Substitutions in a nanobody designed against a fungal 4'-phosphopantetheinyl transferase domain

The starting design was a 123-residue nanobody (VHH) that set all three CDR loops against a largely helical face of the target, a 4'-phosphopantetheinyl transferase domain-containing protein from Basidiomycota. All structures and binding effects here are computed estimates awaiting experimental confirmation. Numbering is sequential along each chain.

Target sequence: MLVGVGVDLVHLARVRSLCSRRTPLKLASRILSTQELDHYTHTAHTLDQQHHYLALRWAAKEAAYKALYPHCKPTWKDLAVSKPARSPKPALAWATDSSFVDPHLAHLAMHLSISHDNDHLVAFVVVEQRQP

Starting design: QVQLQESGGGLVQAGGSLRLSCTASGRTFSIELMGWFRQAPGKEREFVATVNLRAGLTDYADSVKGRFTISRDNAKNTVYLQMNSLKPEDTAVYYCAALDPGFSRDPDDYDYWGQGTQVTVSS

The predicted pose of the binder on its target:
């Protein structure tokens, strides 16, 4: 059963502006879950890699929030984007250190699609409630 | 830098209404979320309400839902909190706050804060 759909468009110039005001690491600590922050510090070495890493997670998490609203309202730290082994695309999930004991959340499946062109990145999220 | 200025606080009898305003100035183009927190004497700062400035999505603490309404005027970079059916337990200093990016109820996530405005509800 479809719970919601969310879309968000991020212009990378906005991410660069936020990073210049706040530093990439400080912005990362705001957006990223603990598992993502660890991955970020080990994989995003150039400023361009850092901006792209953050823009992708920002767009994905904003789209996810829109898809879940008003059903539930996670923090940025409750969500994580990863690239599962052997997967051609990133996946959105509940963060591993998020202690959601709510059975309602356990039944939600979140689907993520990302597209980018030049200096824009779009994230599209579909949330469904899976039947047991 | 972003500066937030609250106004509209005061003394009101239980059952009454107040409207708080918060105007953002400075480098405001990147603010995505504005909202209100409150702090009663001897208590921690607690979430009251937020509004996402781009999408208009709102969030309310359970204790104020149905009585308080948050709204925005993007042309004036101003957020309003209409507080109806006020109770003595609503007595607190109300702080405007702004966050960029995301949604959060956690005051530790907010970057910008106003000075606060006192709301006192007498019985």

In CDR1, Ser30 and Glu32 met target Arg14. In CDR2, Arg54 formed salt bridges with target Asp8 and Glu62, while Leu57, Thr58 and Asp59 lay along target Tyr65, Tyr69 and Lys73. In CDR3, Asp100, Asp109 and Asp111 engaged target arginines, Pro101 rested on target Leu27, Ile31 and Trp58, and Phe103 on target Tyr65.

Compared with the starting design, the mutant p.Asn52His showed a predicted gain in affinity. Asn52 in CDR2 had only grazed target Glu62, whereas histidine hydrogen-bonded to it, probably because its ring carries a donor slightly farther out. This mutant became the running best.

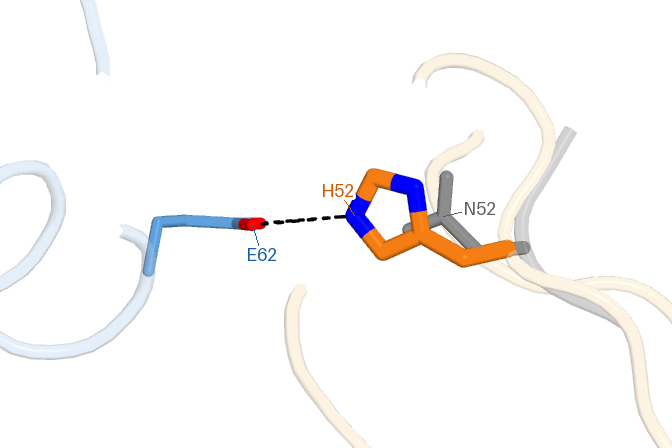
The p.Asn52His substitution beside target Glu62, with the old side chain gray, the new one orange and target residues blue. The close-ups each come from a single predicted structure, whose polar contacts are dashed; the text goes by what most predictions agree on, which may be fewer bonds.

The mutant p.Glu32Val + p.Pro101Ala + p.Asp111Glu was predicted to lower affinity and was dropped. Val32 gave up the salt bridge to target Arg14, and Ala101 kept target Ile31 but lost Leu27, Trp58 and Trp76. Glu111 preserved the salt bridges to target Arg22 and Arg30. Lost hydrophobic packing was a plausible cause, although no substitution was isolated.

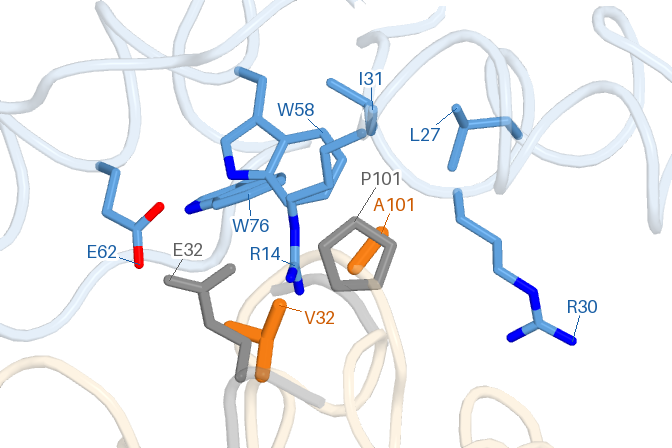
The p.Pro101Ala and p.Glu32Val substitutions among target Arg14, Leu27, Ile31, Trp58 and Trp76.

For p.Asp111Ser + p.Tyr112Asp, the computed verdict was destabilizing for binding. Ser111 replaced salt bridges to target Arg22 and Arg30 with a hydrogen bond to Arg22, while Asp112 paired with target Arg21, which the tyrosine had scarcely reached in the running best. Moving the acid along CDR3 apparently did not compensate, and the pair was discarded.

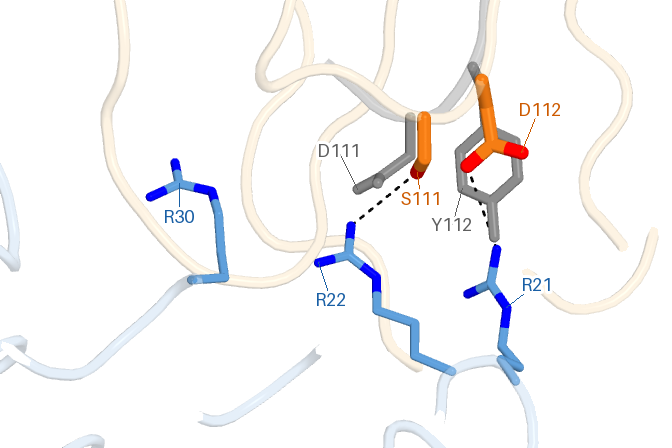
The p.Asp111Ser and p.Tyr112Asp substitutions with target Arg21, Arg22 and Arg30.

When p.Leu99Trp + p.Asp111Ser was assessed, it was predicted to underperform the running best by a wide margin. No reliable complex emerged, so new contacts could not be read. Both original CDR3 residues had touched target Arg30, and added bulk or lost charge may have disturbed that site.

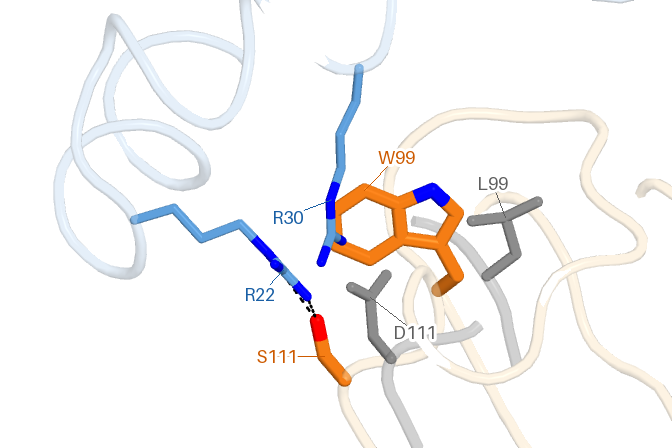
The p.Leu99Trp and p.Asp111Ser substitutions near target Arg22 and Arg30.

The mutant p.Glu32Val + p.Phe103Ile + p.Tyr110Phe was expected to strengthen binding greatly, and became the running best. Val32 traded the salt bridge with target Arg14 for packing on target Trp76, removing an acid from beside target Glu62. Ile103 retained target Tyr65 and Trp76 but no longer pressed on Glu62. Position 110 made no lasting contact with either side chain. Reduced repulsion and a better hydrophobic fit may have outweighed the lost polar contacts, including that of binder Asp100 with target Arg21. Val32 had also appeared in a losing mutant, so it could not be credited alone.

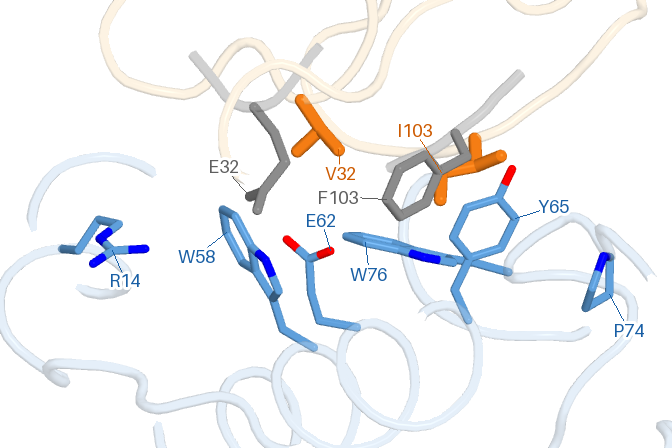
The p.Phe103Ile and p.Glu32Val substitutions with target Arg14, Glu62, Tyr65 and Trp76.

Relative to this running best, p.Ser30Leu + p.Pro101Val showed a predicted loss of affinity. Position 30 shifted from target Leu18 to Arg21 and gained a backbone hydrogen bond to target Arg14. Val101 reached target Ile31 but left Trp76, as did binder Val32. Weaker coverage of that tryptophan may explain the loss, and neither substitution was kept.

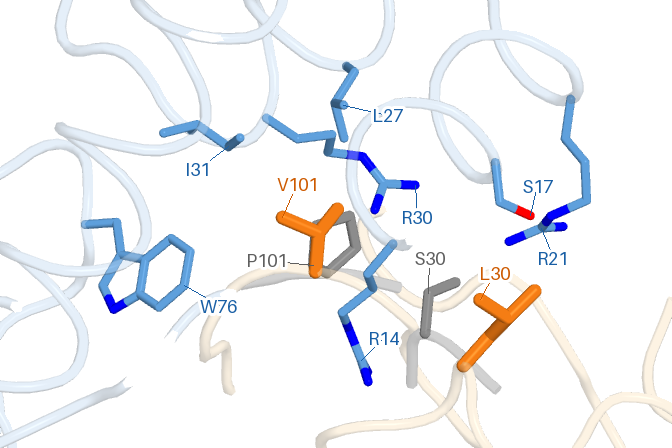
The p.Pro101Val and p.Ser30Leu substitutions with target Arg14, Arg21, Ile31 and Trp76.

The mutant p.Arg54Phe + p.Gly102Asn was classed as strongly affinity-lowering in the prediction, and docked differently. Phenylalanine could not replace the salt bridges to target Asp8 and Glu62 and found no stable partner. Position 102 went from brushing target Trp76 to brushing Thr75. Either the lost polar anchor or a stiffer CDR3 could have moved the binder.

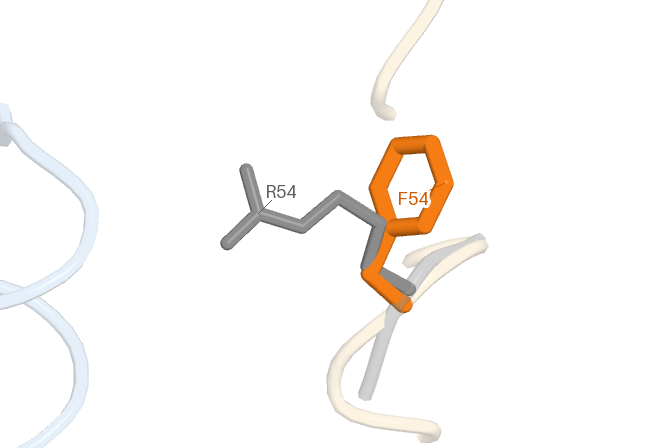
The p.Arg54Phe substitution, with the old binder laid onto the new pose and no target residue close enough to draw.

The computed verdict on p.Arg54Lys was neutral, and it was not adopted. Lysine kept the salt bridge to target Asp8 and exchanged the one to Glu62 for a hydrogen bond to the backbone of target Leu9. Like arginine, it sat near the positive target residues Arg14 and Lys66. The Glu62 salt bridge therefore seemed replaceable.

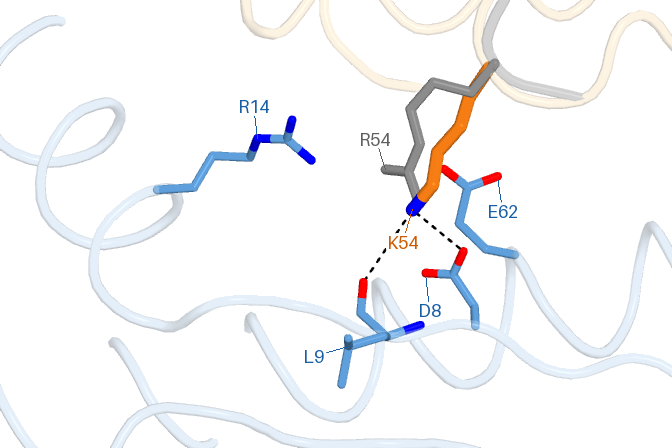
The p.Arg54Lys substitution with target Asp8, Leu9, Arg14 and Glu62.

On assessment, p.Val32Ile + p.Gly102Met fell below the running best in predicted binding. The pose changed, with position 32 moving from target Trp76 to Ser29 and Met102 finding no consistent contact. Extra bulk at two positions bordering the tryptophan may have been hard to accommodate.

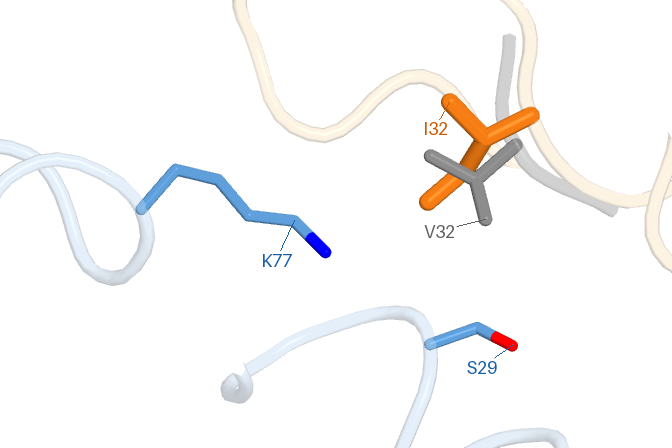
The p.Val32Ile substitution near target Ser29 and Lys77, with the old binder laid onto the new pose.

The mutant p.Ser30Gly + p.Gly102Leu + p.Ile103Phe was expected to weaken binding severely, and gave no dependable pose. The replaced residues had lain against target Leu18, Trp76 and Tyr65. All three mutants that replaced Gly102 moved or lost the pose, suggesting a need for glycine's small size or flexibility, although each carried other substitutions.

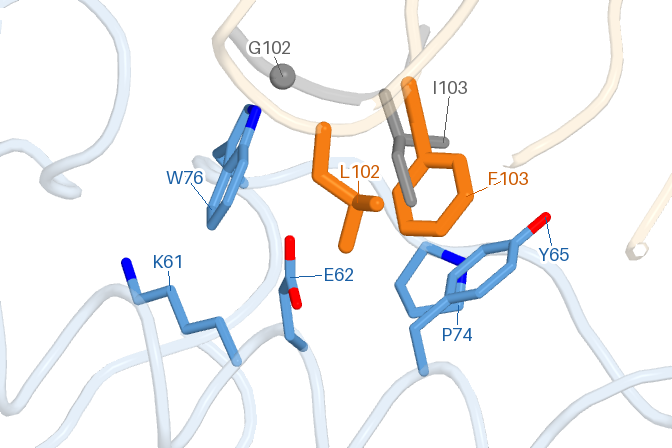
The p.Ile103Phe and p.Gly102Leu substitutions near target Glu62, Tyr65 and Trp76.

Against the running best, p.Arg54Lys + p.Ile103Met + p.Pro107Ala showed essentially no change in predicted affinity and was not retained. Lys54 again met target Asp8 and Leu9, Met103 covered target Tyr65 and Trp76 as isoleucine had, and position 107 stayed out of steady contact. The aromatic pair appeared to accept either nonaromatic hydrophobic side chain.

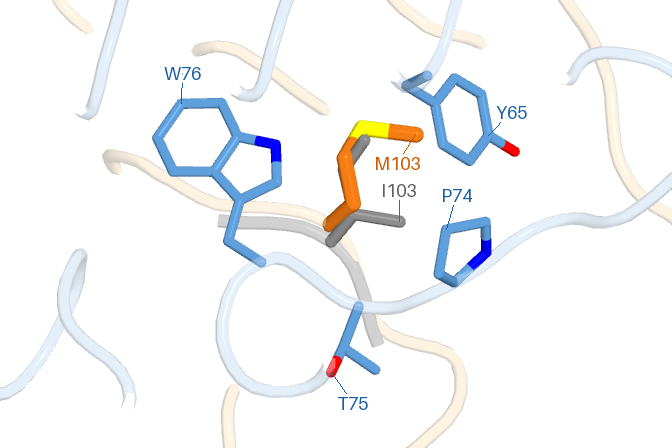
The p.Ile103Met substitution with target Tyr65, Pro74, Thr75 and Trp76.

The mutant p.Leu99Met was predicted to be affinity-lowering. Both side chains made only glancing contact with target Arg30, so the local contacts did not explain the result. Elsewhere, binder Phe29, Val32 and Asp100 lost contacts with target Arg14, Trp76 and Arg22, respectively, hinting that Leu99 helped position the loops. Leucine was kept.

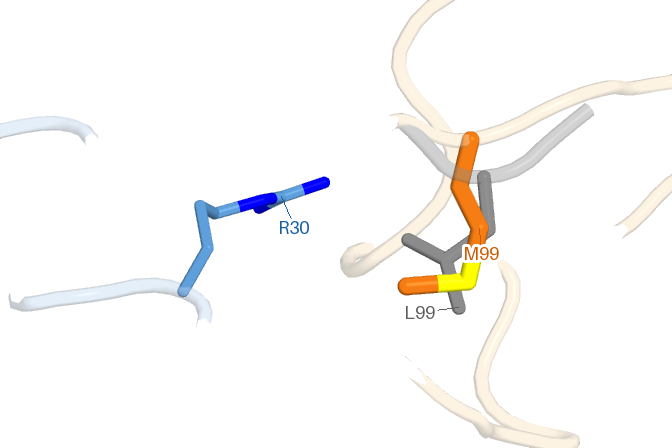
The p.Leu99Met substitution beside target Arg30.

For p.Ser30Glu + p.Pro101Gly, the modelled effect was destabilizing for binding. Glu30 kept target Leu18 and added a hydrogen bond to Ser17 and a salt bridge to Arg21. Gly101, however, lost target Leu27 and only skimmed Arg30, Trp58 and Trp76, and binder Val32 also left Trp76. The new polar contacts apparently could not replace the packing and rigidity of proline.

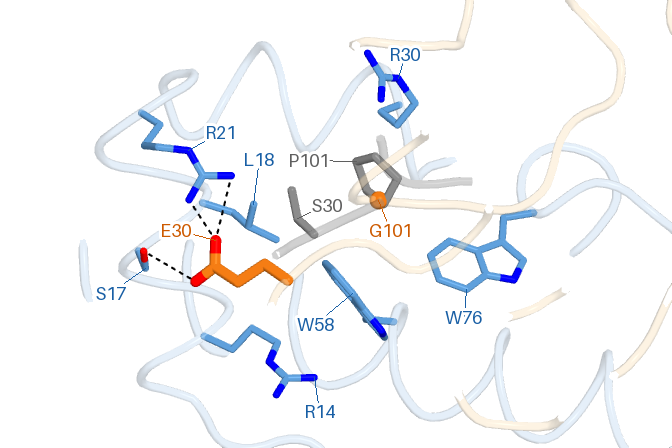
The p.Pro101Gly and p.Ser30Glu substitutions with target Ser17, Leu18, Arg21, Trp58 and Trp76.

Assessment of p.Arg105Tyr + p.Asp111Gly placed it far below the running best in predicted binding, with no trustworthy pose. Arg105 had made no persistent target contact, whereas Asp111 had paired with target Arg30. Loss of that charge was a likely contributor, although altered CDR3 shape could not be excluded.

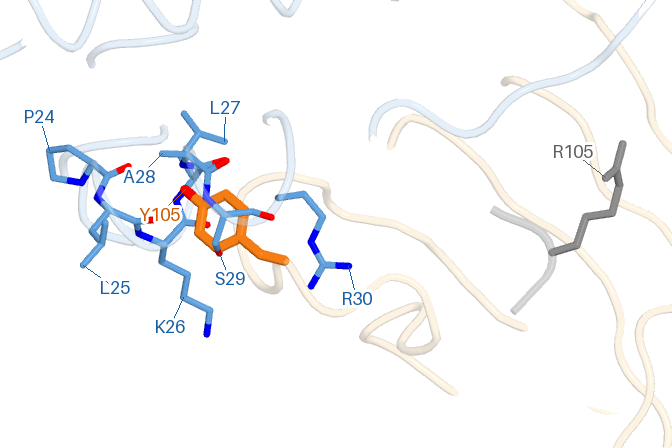
The p.Arg105Tyr substitution near target Pro24 through Arg30, with the mutant laid onto the earlier design's pose.

The mutant p.Thr58Ser was expected to leave binding about unchanged. In CDR2, Ser58 kept the backbone hydrogen bond to target Tyr69 but lost threonine's additional hydrogen bond to it, while binder Ala55 gained packing on target Lys66. The backbone contact seemed the more important, and threonine stayed.

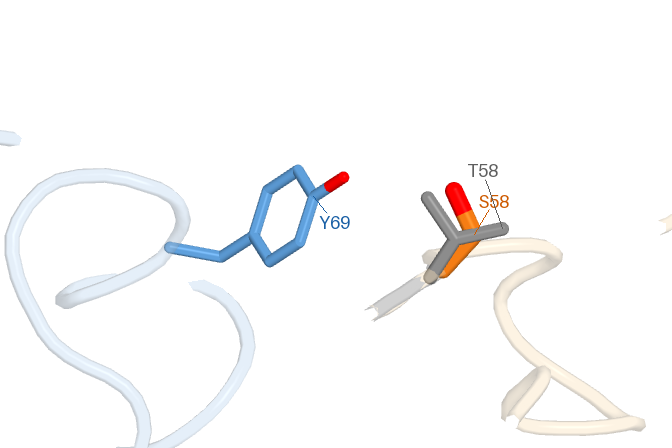
The p.Thr58Ser substitution beside target Tyr69.

Compared with the running best, p.Pro101Leu + p.Asp111Gln showed a large predicted loss of affinity and could not be placed with confidence. It removed both the proline seated among target Leu27, Arg30, Trp58 and Trp76 and the acid paired with Arg30. Either loss might have unsettled CDR3.

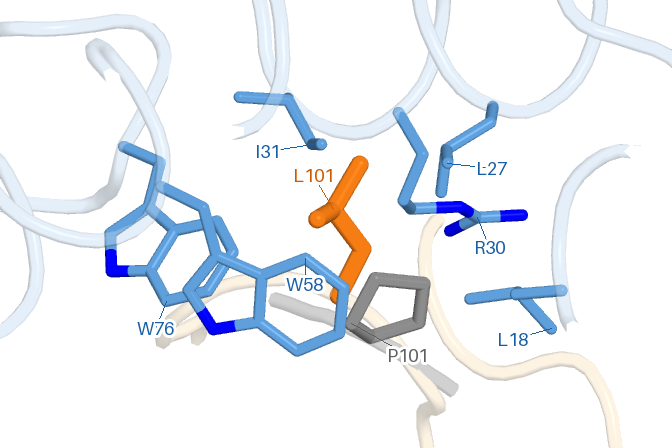
The p.Pro101Leu substitution among target Leu27, Arg30, Trp58 and Trp76, with the mutant laid onto the earlier design's pose.

The mutant p.Leu99Tyr was computed to be strongly affinity-lowering and also lacked a credible pose. Leucine had only lightly touched target Arg30, yet this substitution alone sufficed. Together with the methionine and tryptophan mutants, this suggested that leucine's compact, branched shape supported the binding conformation.

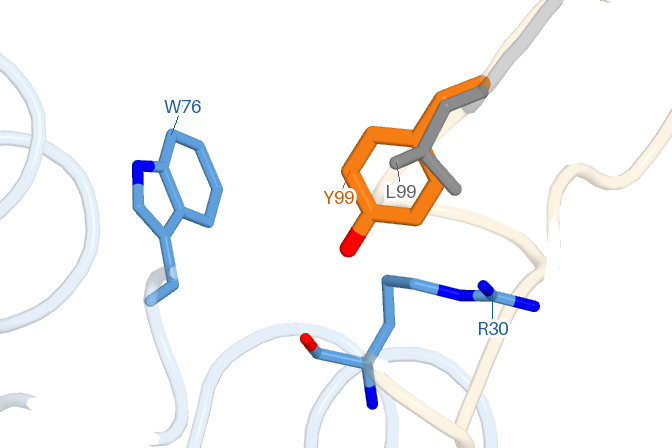
The p.Leu99Tyr substitution near target Arg30 and Trp76, with the mutant laid onto the earlier design's pose.

The predicted verdict on p.Arg54Gln + p.Thr58Pro was stabilizing for binding, and it became the running best. Gln54 gave up the salt bridges but hydrogen-bonded to target Asp8 and Lys66, without placing a positive charge near Arg14 and Lys66. Pro58 kept the backbone hydrogen bond to target Tyr69, and binder His52 gained packing on target Tyr65. A neutral amide may suit this mixed-charge site, and proline may stiffen CDR2, but their contributions were not separated.

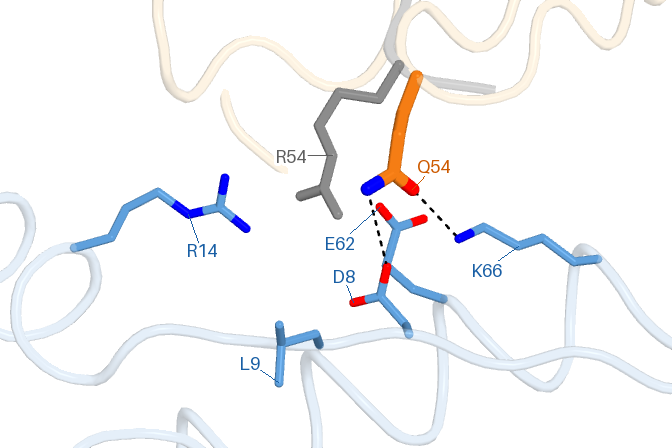
The p.Arg54Gln substitution with target Asp8, Leu9, Arg14, Glu62 and Lys66.

The best design overall was p.Glu32Val + p.Asn52His + p.Arg54Gln + p.Thr58Pro + p.Phe103Ile + p.Tyr110Phe. Its modelled interface was confident, and its predicted binding far exceeded that of the start.

Final design: QVQLQESGGGLVQAGGSLRLSCTASGRTFSIVLMGWFRQAPGKEREFVATVHLQAGLPDYADSVKGRFTISRDNAKNTVYLQMNSLKPEDTAVYYCAALDPGISRDPDDFDYWGQGTQVTVSS

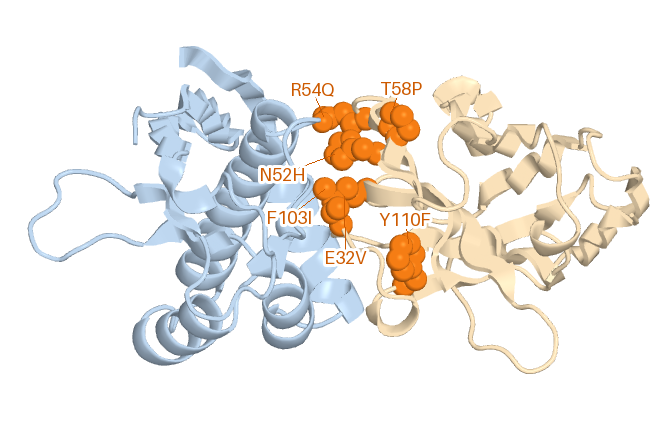
The whole final complex, with the target pale blue, the binder pale orange and side chains differing from the start as orange spheres.

For this target, the predictions favored a hydrophobic center around target Trp76, made of binder Val32, Pro101 and isoleucine or methionine at 103, with Pro101 also covering target Leu27 and Trp58. In CDR2 they favored histidine at 52 for target Glu62, a polar side chain at 54 (glutamine in the best design) for target Asp8, and a backbone hydrogen bond from 58 to target Tyr69. Binder Leu57 on target Tyr65 and Tyr69, and Asp59 on target Lys73, persisted but were never varied. An acid at 111 facing target Arg22 and Arg30 accompanied every improvement. The predictions disfavored replacing Leu99 and, on evidence from combined substitutions only, replacing Ser30, Pro101 or Gly102, neutralizing 111, or placing an aromatic ring at 54.